Exploring an antibody interface with a bacterial thioesterase domain

The target is a bacterial thioesterase domain-containing protein, and the binder is an antibody Fv, numbered sequentially along each chain.

Target sequence: MTKLGWQPNHSFIVRMKTWFDQTDGLGILHHSHYVLLMERAQKTFFVEVMGKDTLDPAIAPDVYVVVRDLQLHYHSPIRPECEVDVILKVKKVRAAGLTVDFEFRSTDHSVLYARGSRTVCRLEGTSHQPCPWTEEFREKHEKLIG

Starting design: VH: DVQLQESGPSLVKPSQTLSLTCSVTGDSVTNMQLSWIRKFPGNRLEYMGYVDIVGKTNYNPSLKSRISITRDTSKNQYYLDLNSVTTEDTATYYCANWQLKYWGQGTLVTVSA VL: DIVLTQSPATLSVTPGNSVSLSCRASQSIRYDLHWYQQKSHESPRLLIKYASDLESGIPSRFRGRGRGTRFRLSINSVETEDFGMYFCQQSRTENWTFGGGTKLEIK

In silico complex, binder last:
Amino acid sequence: MTKLGWQPNHSFIVRMKTWFDQTDGLGILHHSHYVLLMERAQKTFFVEVMGKDTLDPAIAPDVYVVVRDLQLHYHSPIRPECEVDVILKVKKVRAAGLTVDFEFRSTDHSVLYARGSRTVCRLEGTSHQPCPWTEEFREKHEKLIG
Amino acid sequence: DVQLQESGPSLVKPSQTLSLTCSVTGDSVTNMQLSWIRKFPGNRLEYMGYVDIVGKTNYNPSLKSRISITRDTSKNQYYLDLNSVTTEDTATYYCANWQLKYWGQGTLVTVSA
Amino acid sequence: DIVLTQSPATLSVTPGNSVSLSCRASQSIRYDLHWYQQKSHESPRLLIKYASDLESGIPSRFRGRGRGTRFRLSINSVETEDFGMYFCQQSRTENWTFGGGTKLEIK
């Protein structure tokens, strides 16, 4: 996968290859694989925004999250093997929640494959209860709402 | 390691077209949004335009009638063409990525008869 | 177009002292303000992005703050390598604009 990076409207693009073993019986990308692409793209986005590539909450306390909500709307099939641009944009930052909007497009952006959103919630590492983002996380993500 | 380097003439006559090349190493021009910035005598910086990853362009309105930014993905280069130059176009020209983190070394272009 | 006004135009300082540079926008640009240093015969170097985010590899003596229309760049304990030109730049609109610059020079 290739990090294409920031765009003028605060969106972020990750280019990913799709492979024939990710297809359903009709030869199109399995609907569930979009979720994996979203997760991988959002992890790349987190590292880019925060400058920290670690799973250790003692170093990066905002990494301990669960997915609260996931929405996908399919417009055109992806036919592997091809590259897909996954386009992320911060929609909303709540005290313990982050909603990111997604688009899946052809590499020339002329075909819209799908749209969606993913909402994560930060948890406190010992109690596993929702807890507010760090001030750093909140400030850095709020700047990207456009 | 991304590197950008400007090349082209250092002297251009009035009314001609100023043509510059930016050579990119360390990444593909299709993976980057690439811009041109110029610095006039007296230290004034001006954004000129950019080309995005899909080849769409955005230009400074003051230059819109005279500027063209293009790229050649096979050579990993992108280009500035500025038509109908005057002495007012004398400046140091920089290529840079969209976030203005990676800059070329700059090339001074003088417009004089 | 969004006009960025930098002040002062020139700032003289003895190494070891601290300084603050100002950038004012003609309309709100929220956080979309970036700071650059340019030394003689060098290309601009990005220092601060999005008003306050220190770029990787930039010393912690540089600090940005502000939002909306008023922004400041502070340099704690100026070092001899810090002398040169400082520019602010806005990216709120697609027609990016730069401030006129502040020259930081040795007193």

The target's site combines an N-terminal stretch including L4, W6, Q7, P8 and H10, a loop bearing D108 and H109, and the C-terminal helix and tail from K140 onward. All structures and effects here are computed rather than measured, so real binding may differ. Each trial modifies the template, the best design so far.

What happens with light-chain Y31->L/S52->G?

Prediction: The design ranks far worse. In the template, Y31 in CDR-L1 lies against target K143, while S52 in CDR-L2 hydrogen-bonds to it. The variant cannot be placed reliably, perhaps because the lysine loses both an aromatic surface and a hydroxyl partner.

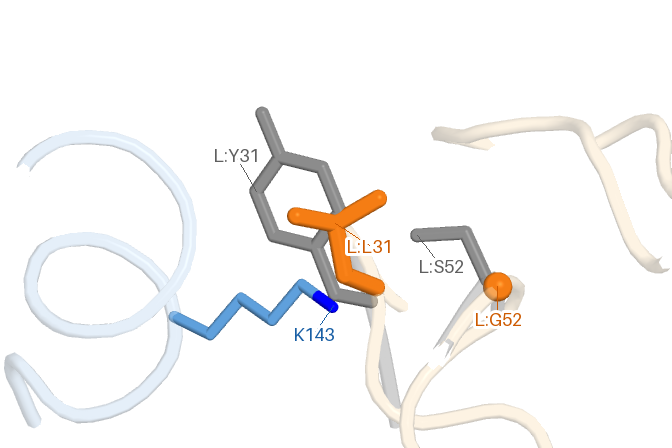
Light-chain Y31->L/S52->G beside target K143, with old side chains gray, new ones orange and target residues blue. Each close-up shows one of several predicted models, with close polar atoms joined by dashes; the text goes by what most predictions agree on, which may be fewer bonds.

How does heavy-chain Q33->A/light-chain Y31->G fare?

Prediction: The modelled interface deteriorates sharply. Q33 in CDR-H1 hydrogen-bonds to the target's W6 backbone and Q7, and rests against Q7 and P8. Shrinking both it and Y31 plausibly removes support from separate patches, though the resulting pose is too uncertain to tell.

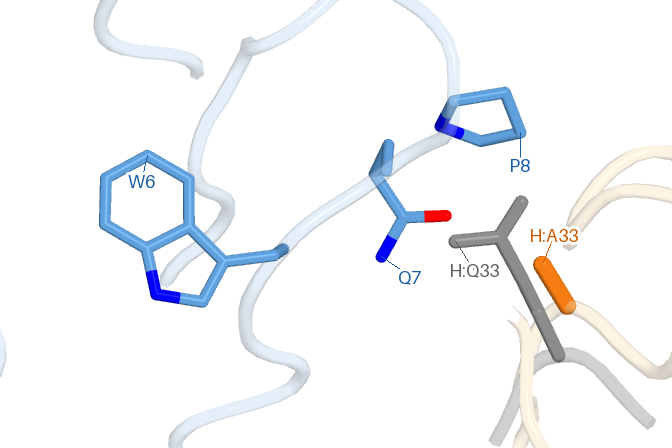
Heavy-chain Q33->A near target W6, Q7 and P8.

What about heavy-chain Y50->V/light-chain R30->P?

Prediction: This pair is predicted to impair binding. Y50 in CDR-H2 meets target P8, and R30 in CDR-L1 hydrogen-bonds to the target's I145 backbone. Valine is shorter, proline cannot donate a hydrogen bond, and neither keeps a consistent contact. A new bond from the heavy-chain T30 backbone to target R15 apparently fails to compensate.

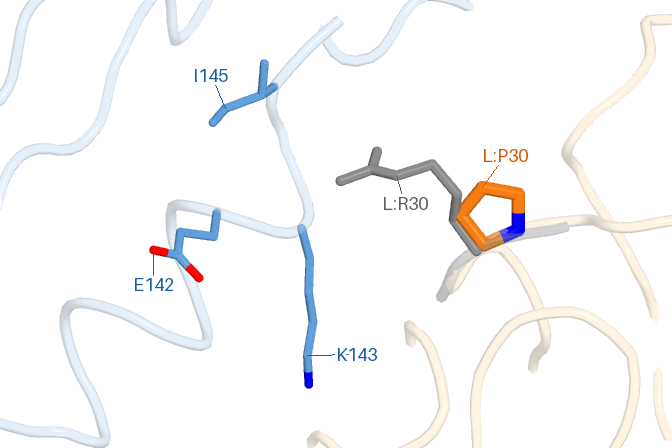
Light-chain R30->P near target E142, K143 and I145.

What follows from light-chain Y31->L/D53->Y?

Prediction: The ranking falls steeply, and no dependable pose emerges. D53 in CDR-L2 lies against target K140 and forms a salt bridge with K143, which tyrosine cannot reproduce. Y31->L also appeared in an earlier setback, so D53->Y need not be the cause.

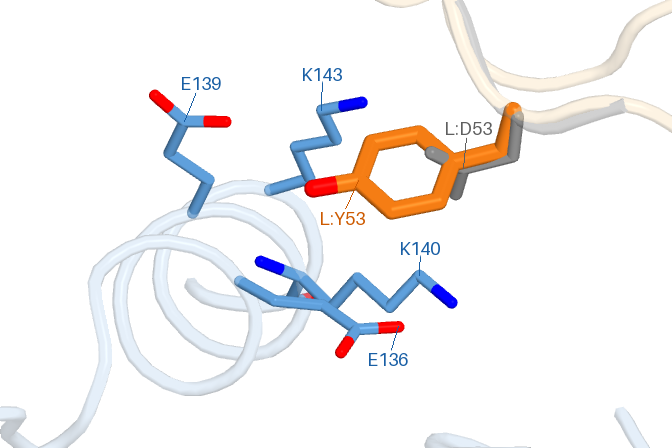
Light-chain D53->Y, laid onto the earlier design's pose, near target E136, E139, K140 and K143.

How does heavy-chain Q33->L/V54->L compare?

Prediction: The modelled interface improves. L33 gives up glutamine's hydrogen bonds but stays against target P8, whose nonpolar ring may suit leucine. L54 in CDR-H2 meets target D108 and H109, as valine did. Either replacement could supply the gain, and both enter the template.

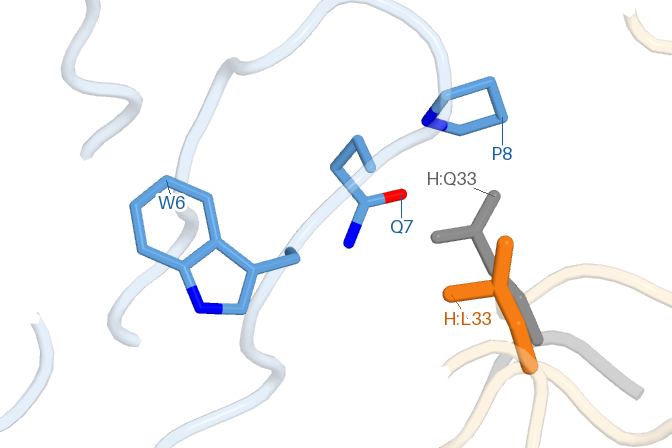
Heavy-chain Q33->L beside target W6, Q7 and P8.

What does heavy-chain Y50->D/light-chain R30->L do?

Prediction: It is predicted to diminish binding greatly, and the pose becomes uncertain. Y50 now only grazes target P8, but aspartate would put a charge near that nonpolar ring. Leucine's side chain, meanwhile, cannot supply arginine's hydrogen bond to the target's I145 backbone.

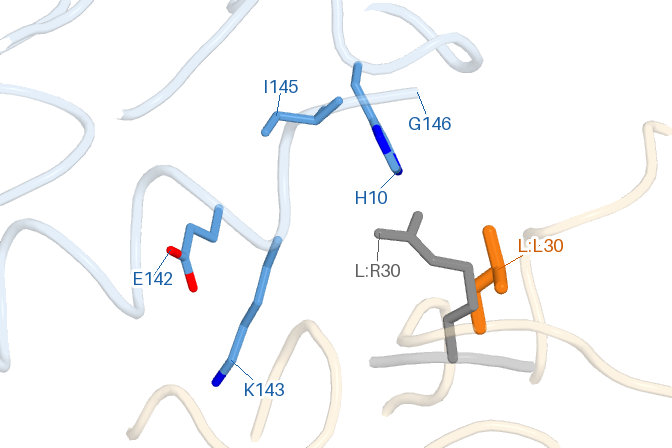
Light-chain R30->L near target H10, E142, K143, I145 and G146.

Where does heavy-chain Y50->F/light-chain D32->E rank?

Prediction: It ranks far worse, with no trustworthy placement. Both replacements are conservative: the tyrosine near target P8 loses its hydroxyl, and the CDR-L1 acid that hydrogen-bonds to target H10 grows by one carbon. That bond may need an exact reach, although the lost hydroxyl could also matter.

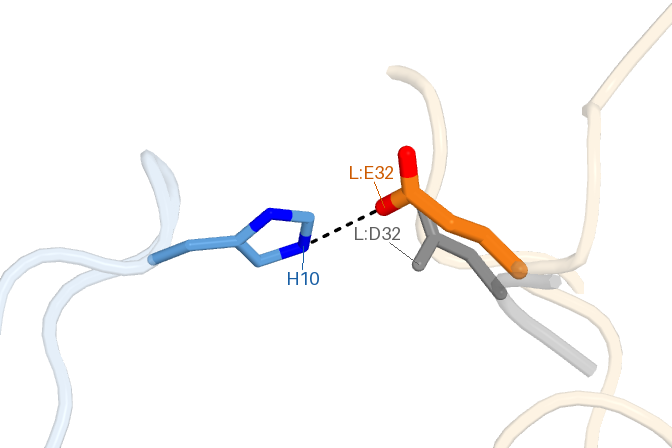
Light-chain D32->E beside target H10.

What comes of heavy-chain I53->R/light-chain Y31->N?

Prediction: The modelled interface deteriorates severely. I53 in CDR-H2 brushes target L4, Q7, I13 and H109, a partly nonpolar setting that may poorly accommodate a long, charged arginine. Asparagine also removes the ring lying against target K143. Without a reliable pose, both explanations remain tentative.

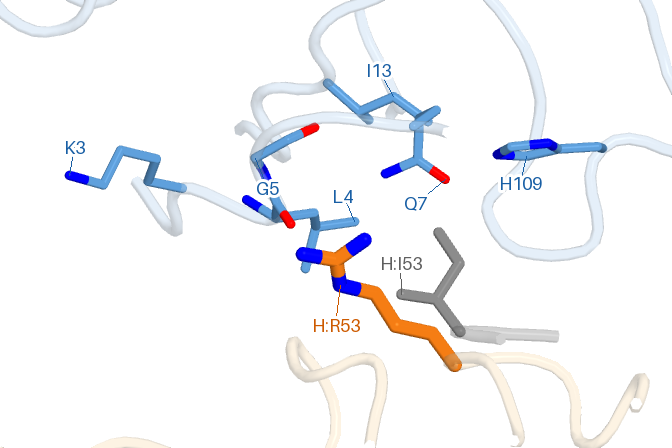
Heavy-chain I53->R, laid onto the earlier design's pose, near target K3, L4, G5, Q7, I13 and H109.

And heavy-chain N31->V/L33->G?

Prediction: These CDR-H1 replacements are predicted to impair binding heavily. N31 rests against target T2 and L4, whereas valine only skims L4 and R15. Glycine loses leucine's contact with target P8. Heavy-chain I53 settles against target I13, but that seems a poor exchange.

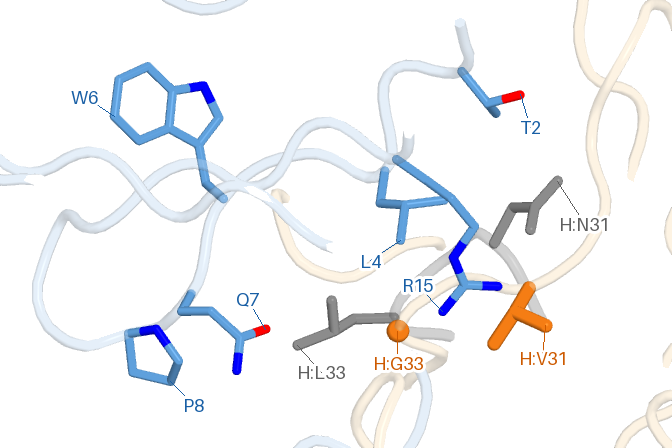
Heavy-chain N31->V/L33->G near target T2, L4, W6, Q7, P8 and R15.

What is the effect of heavy-chain W98->D/light-chain D53->N?

Prediction: The pair is predicted to boost binding. W98 in CDR-H3 covers target W6, Q7 and P8, while aspartate scarcely reaches L4. N53 stays against target K140 and trades the K143 salt bridge for a hydrogen bond, and light-chain Y50 gains contact with target L144. These contacts do not readily explain the gain. Both replacements join the template.

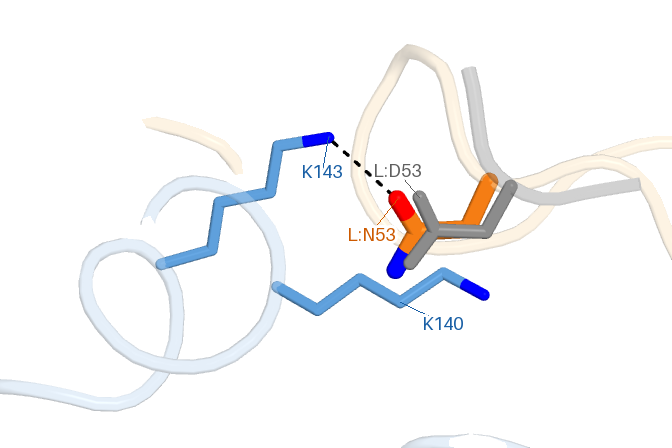
Light-chain D53->N beside target K140 and K143.

How does heavy-chain L54->D/light-chain Y31->W turn out?

Prediction: The design ranks much worse and has no well-defined pose. Aspartate would put a negative charge where leucine meets target H109 and the acidic D108, inviting repulsion. Tryptophan keeps a ring for target K143, but may fit less well than tyrosine.

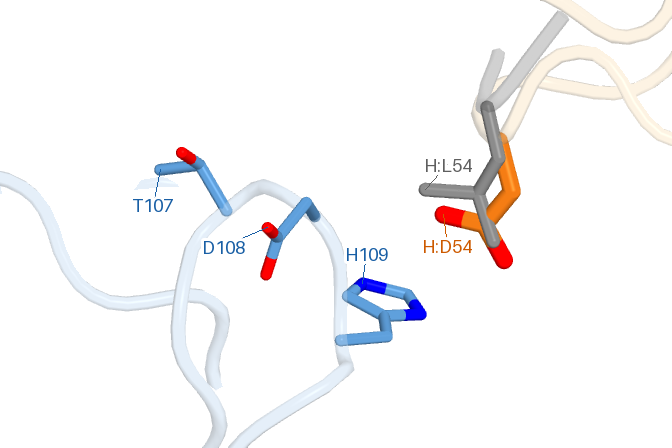
Heavy-chain L54->D near target T107, D108 and H109.

What about heavy-chain L54->I/light-chain D32->N?

Prediction: The modelled interface deteriorates markedly. I54 still meets target D108 and H109. N32 keeps the hydrogen bond to target H10 and lies against it, while light-chain Y50 and the S91 backbone also bond to that histidine. Light-chain N53 loses target K140. The contacts hardly explain so large a drop, though losing D32's charge may contribute.

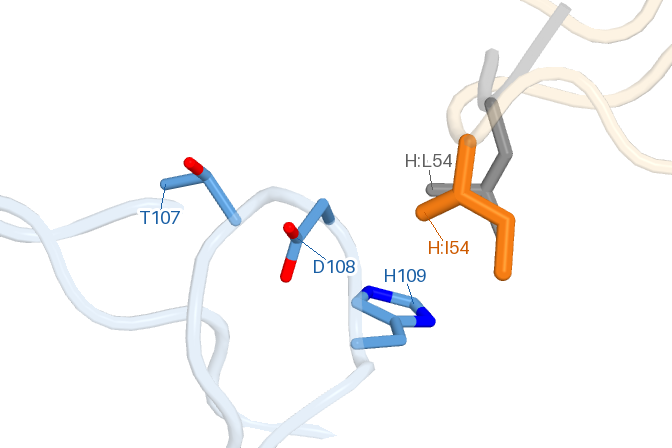
Heavy-chain L54->I near target T107, D108 and H109.

What happens with heavy-chain Q99->V/light-chain R92->T?

Prediction: The variant ranks far worse. Valine in CDR-H3 preserves glutamine's contact with target W6, but the short threonine in CDR-L3 loses arginine's hydrogen bond to the target's G146 backbone. Light-chain Y50 gains target H10 yet loses its backbone bond to K143, and heavy-chain I53 leaves target L4. A looser hold on the target's C-terminal end may be responsible.

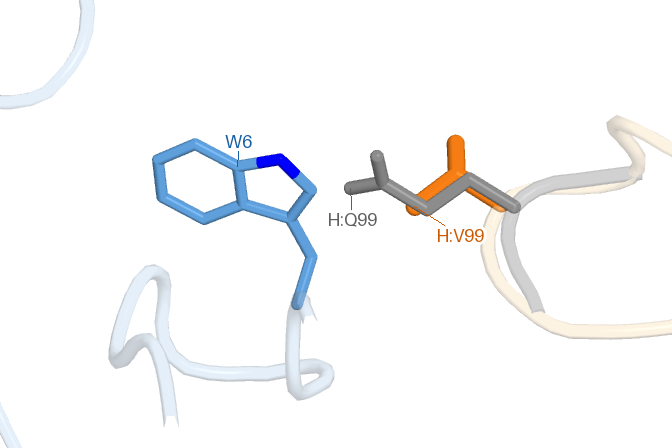
Heavy-chain Q99->V beside target W6.

How does heavy-chain D98->Y/light-chain W96->F fare?

Prediction: It is predicted to improve binding. Where aspartate only grazed target L4, tyrosine sits against P8, and aromatic rings often pair well with proline. Neither residue at position 96 in CDR-L3 consistently touches the target, so any effect there is probably indirect. Light-chain E94 gains target P8 and light-chain Y50 gains H10, while heavy-chain I53 loses L4. Both replacements are carried forward.

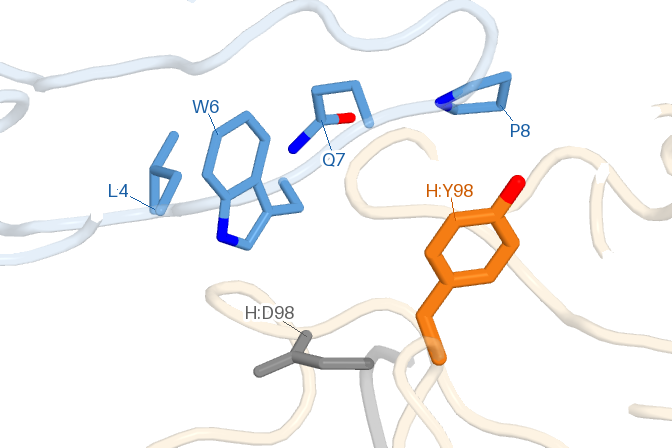
Heavy-chain D98->Y near target L4, W6, Q7 and P8.

What follows from heavy-chain L33->Y/light-chain Y50->F?

Prediction: A large loss of binding is predicted. Y33 keeps leucine's contact with target P8, and also touches and hydrogen-bonds to Q7. F50 in CDR-L2 retains tyrosine's contacts with target H10 and L144 and its backbone bond to K143, and now lies against that lysine too. Nothing in these contacts accounts for the decline.

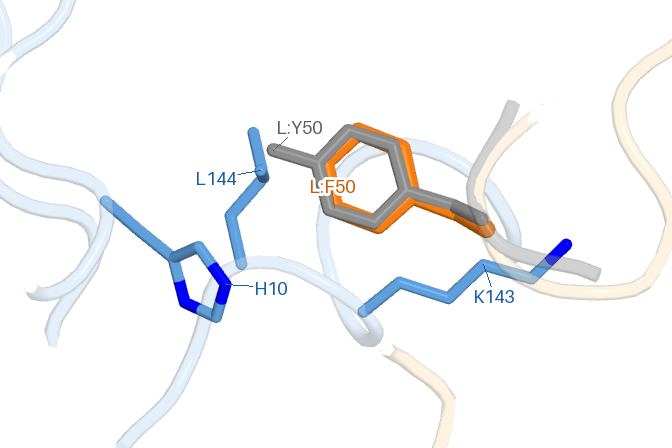
Light-chain Y50->F beside target H10, K143 and L144.

Where does heavy-chain Y98->F/light-chain S52->T rank?

Prediction: It ranks about the same, and the template stays. Phenylalanine keeps the contact with target P8 and adds Q7, while threonine preserves serine's hydrogen bond to target K143. Retaining a ring at one position and a hydroxyl at the other appears sufficient.

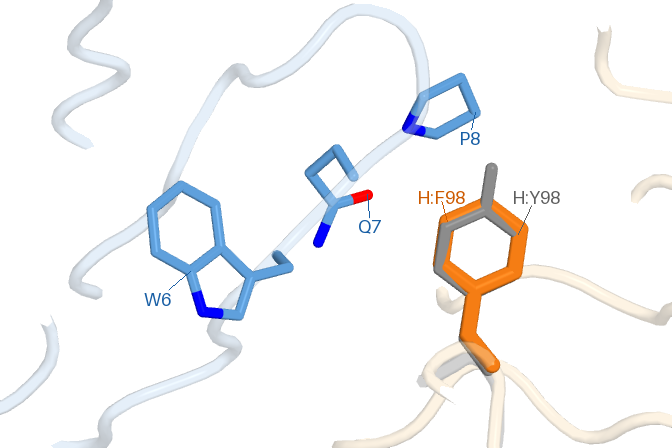
Heavy-chain Y98->F beside target W6, Q7 and P8.

The best design overall carries heavy-chain Q33->L/V54->L/W98->Y and light-chain D53->N/W96->F. It ranks far better than the start, and its interface is predicted with confidence.

Final design: VH: DVQLQESGPSLVKPSQTLSLTCSVTGDSVTNMLLSWIRKFPGNRLEYMGYVDILGKTNYNPSLKSRISITRDTSKNQYYLDLNSVTTEDTATYYCANYQLKYWGQGTLVTVSA VL: DIVLTQSPATLSVTPGNSVSLSCRASQSIRYDLHWYQQKSHESPRLLIKYASNLESGIPSRFRGRGRGTRFRLSINSVETEDFGMYFCQQSRTENFTFGGGTKLEIK

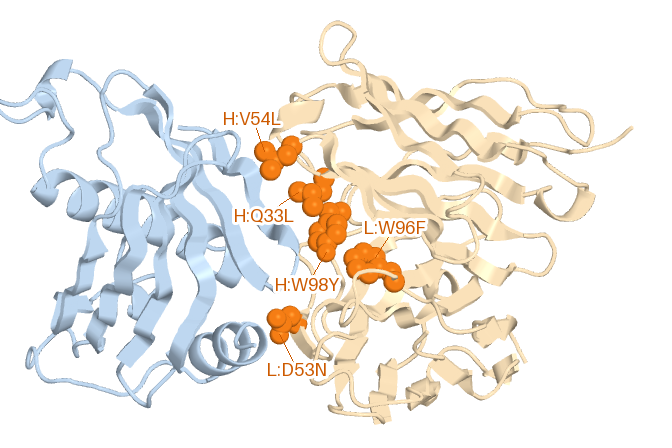
The whole final complex, with the target pale blue, the binder pale orange and side chains that differ from the start as orange spheres.

What does this target want from a binder?

Every trial changed two positions, so individual preferences are inferred. On the heavy chain, the predictions favor leucine at 33 and tyrosine or phenylalanine at 98 against target P8, with leucine at 54 beside target D108 and H109. Heavy-chain N31 and Q99 cover target L4 and W6.

On the light chain, they favor surrounding target K143 with tyrosine at 31, the backbone of Y50, a small hydroxyl side chain at 52 and asparagine at 53. They also favor aspartate at 32 for target H10, and arginines at 30 and 92, long enough to reach the backbone of the target's tail.

The predictions discourage replacing light-chain Y31, R30 or D32, or Y50 on either chain. They also disfavor very small residues or tyrosine at heavy-chain 33, arginine at heavy-chain 53, and aspartate or isoleucine at heavy-chain 54. Extra contacts alone do not ensure a better predicted interface.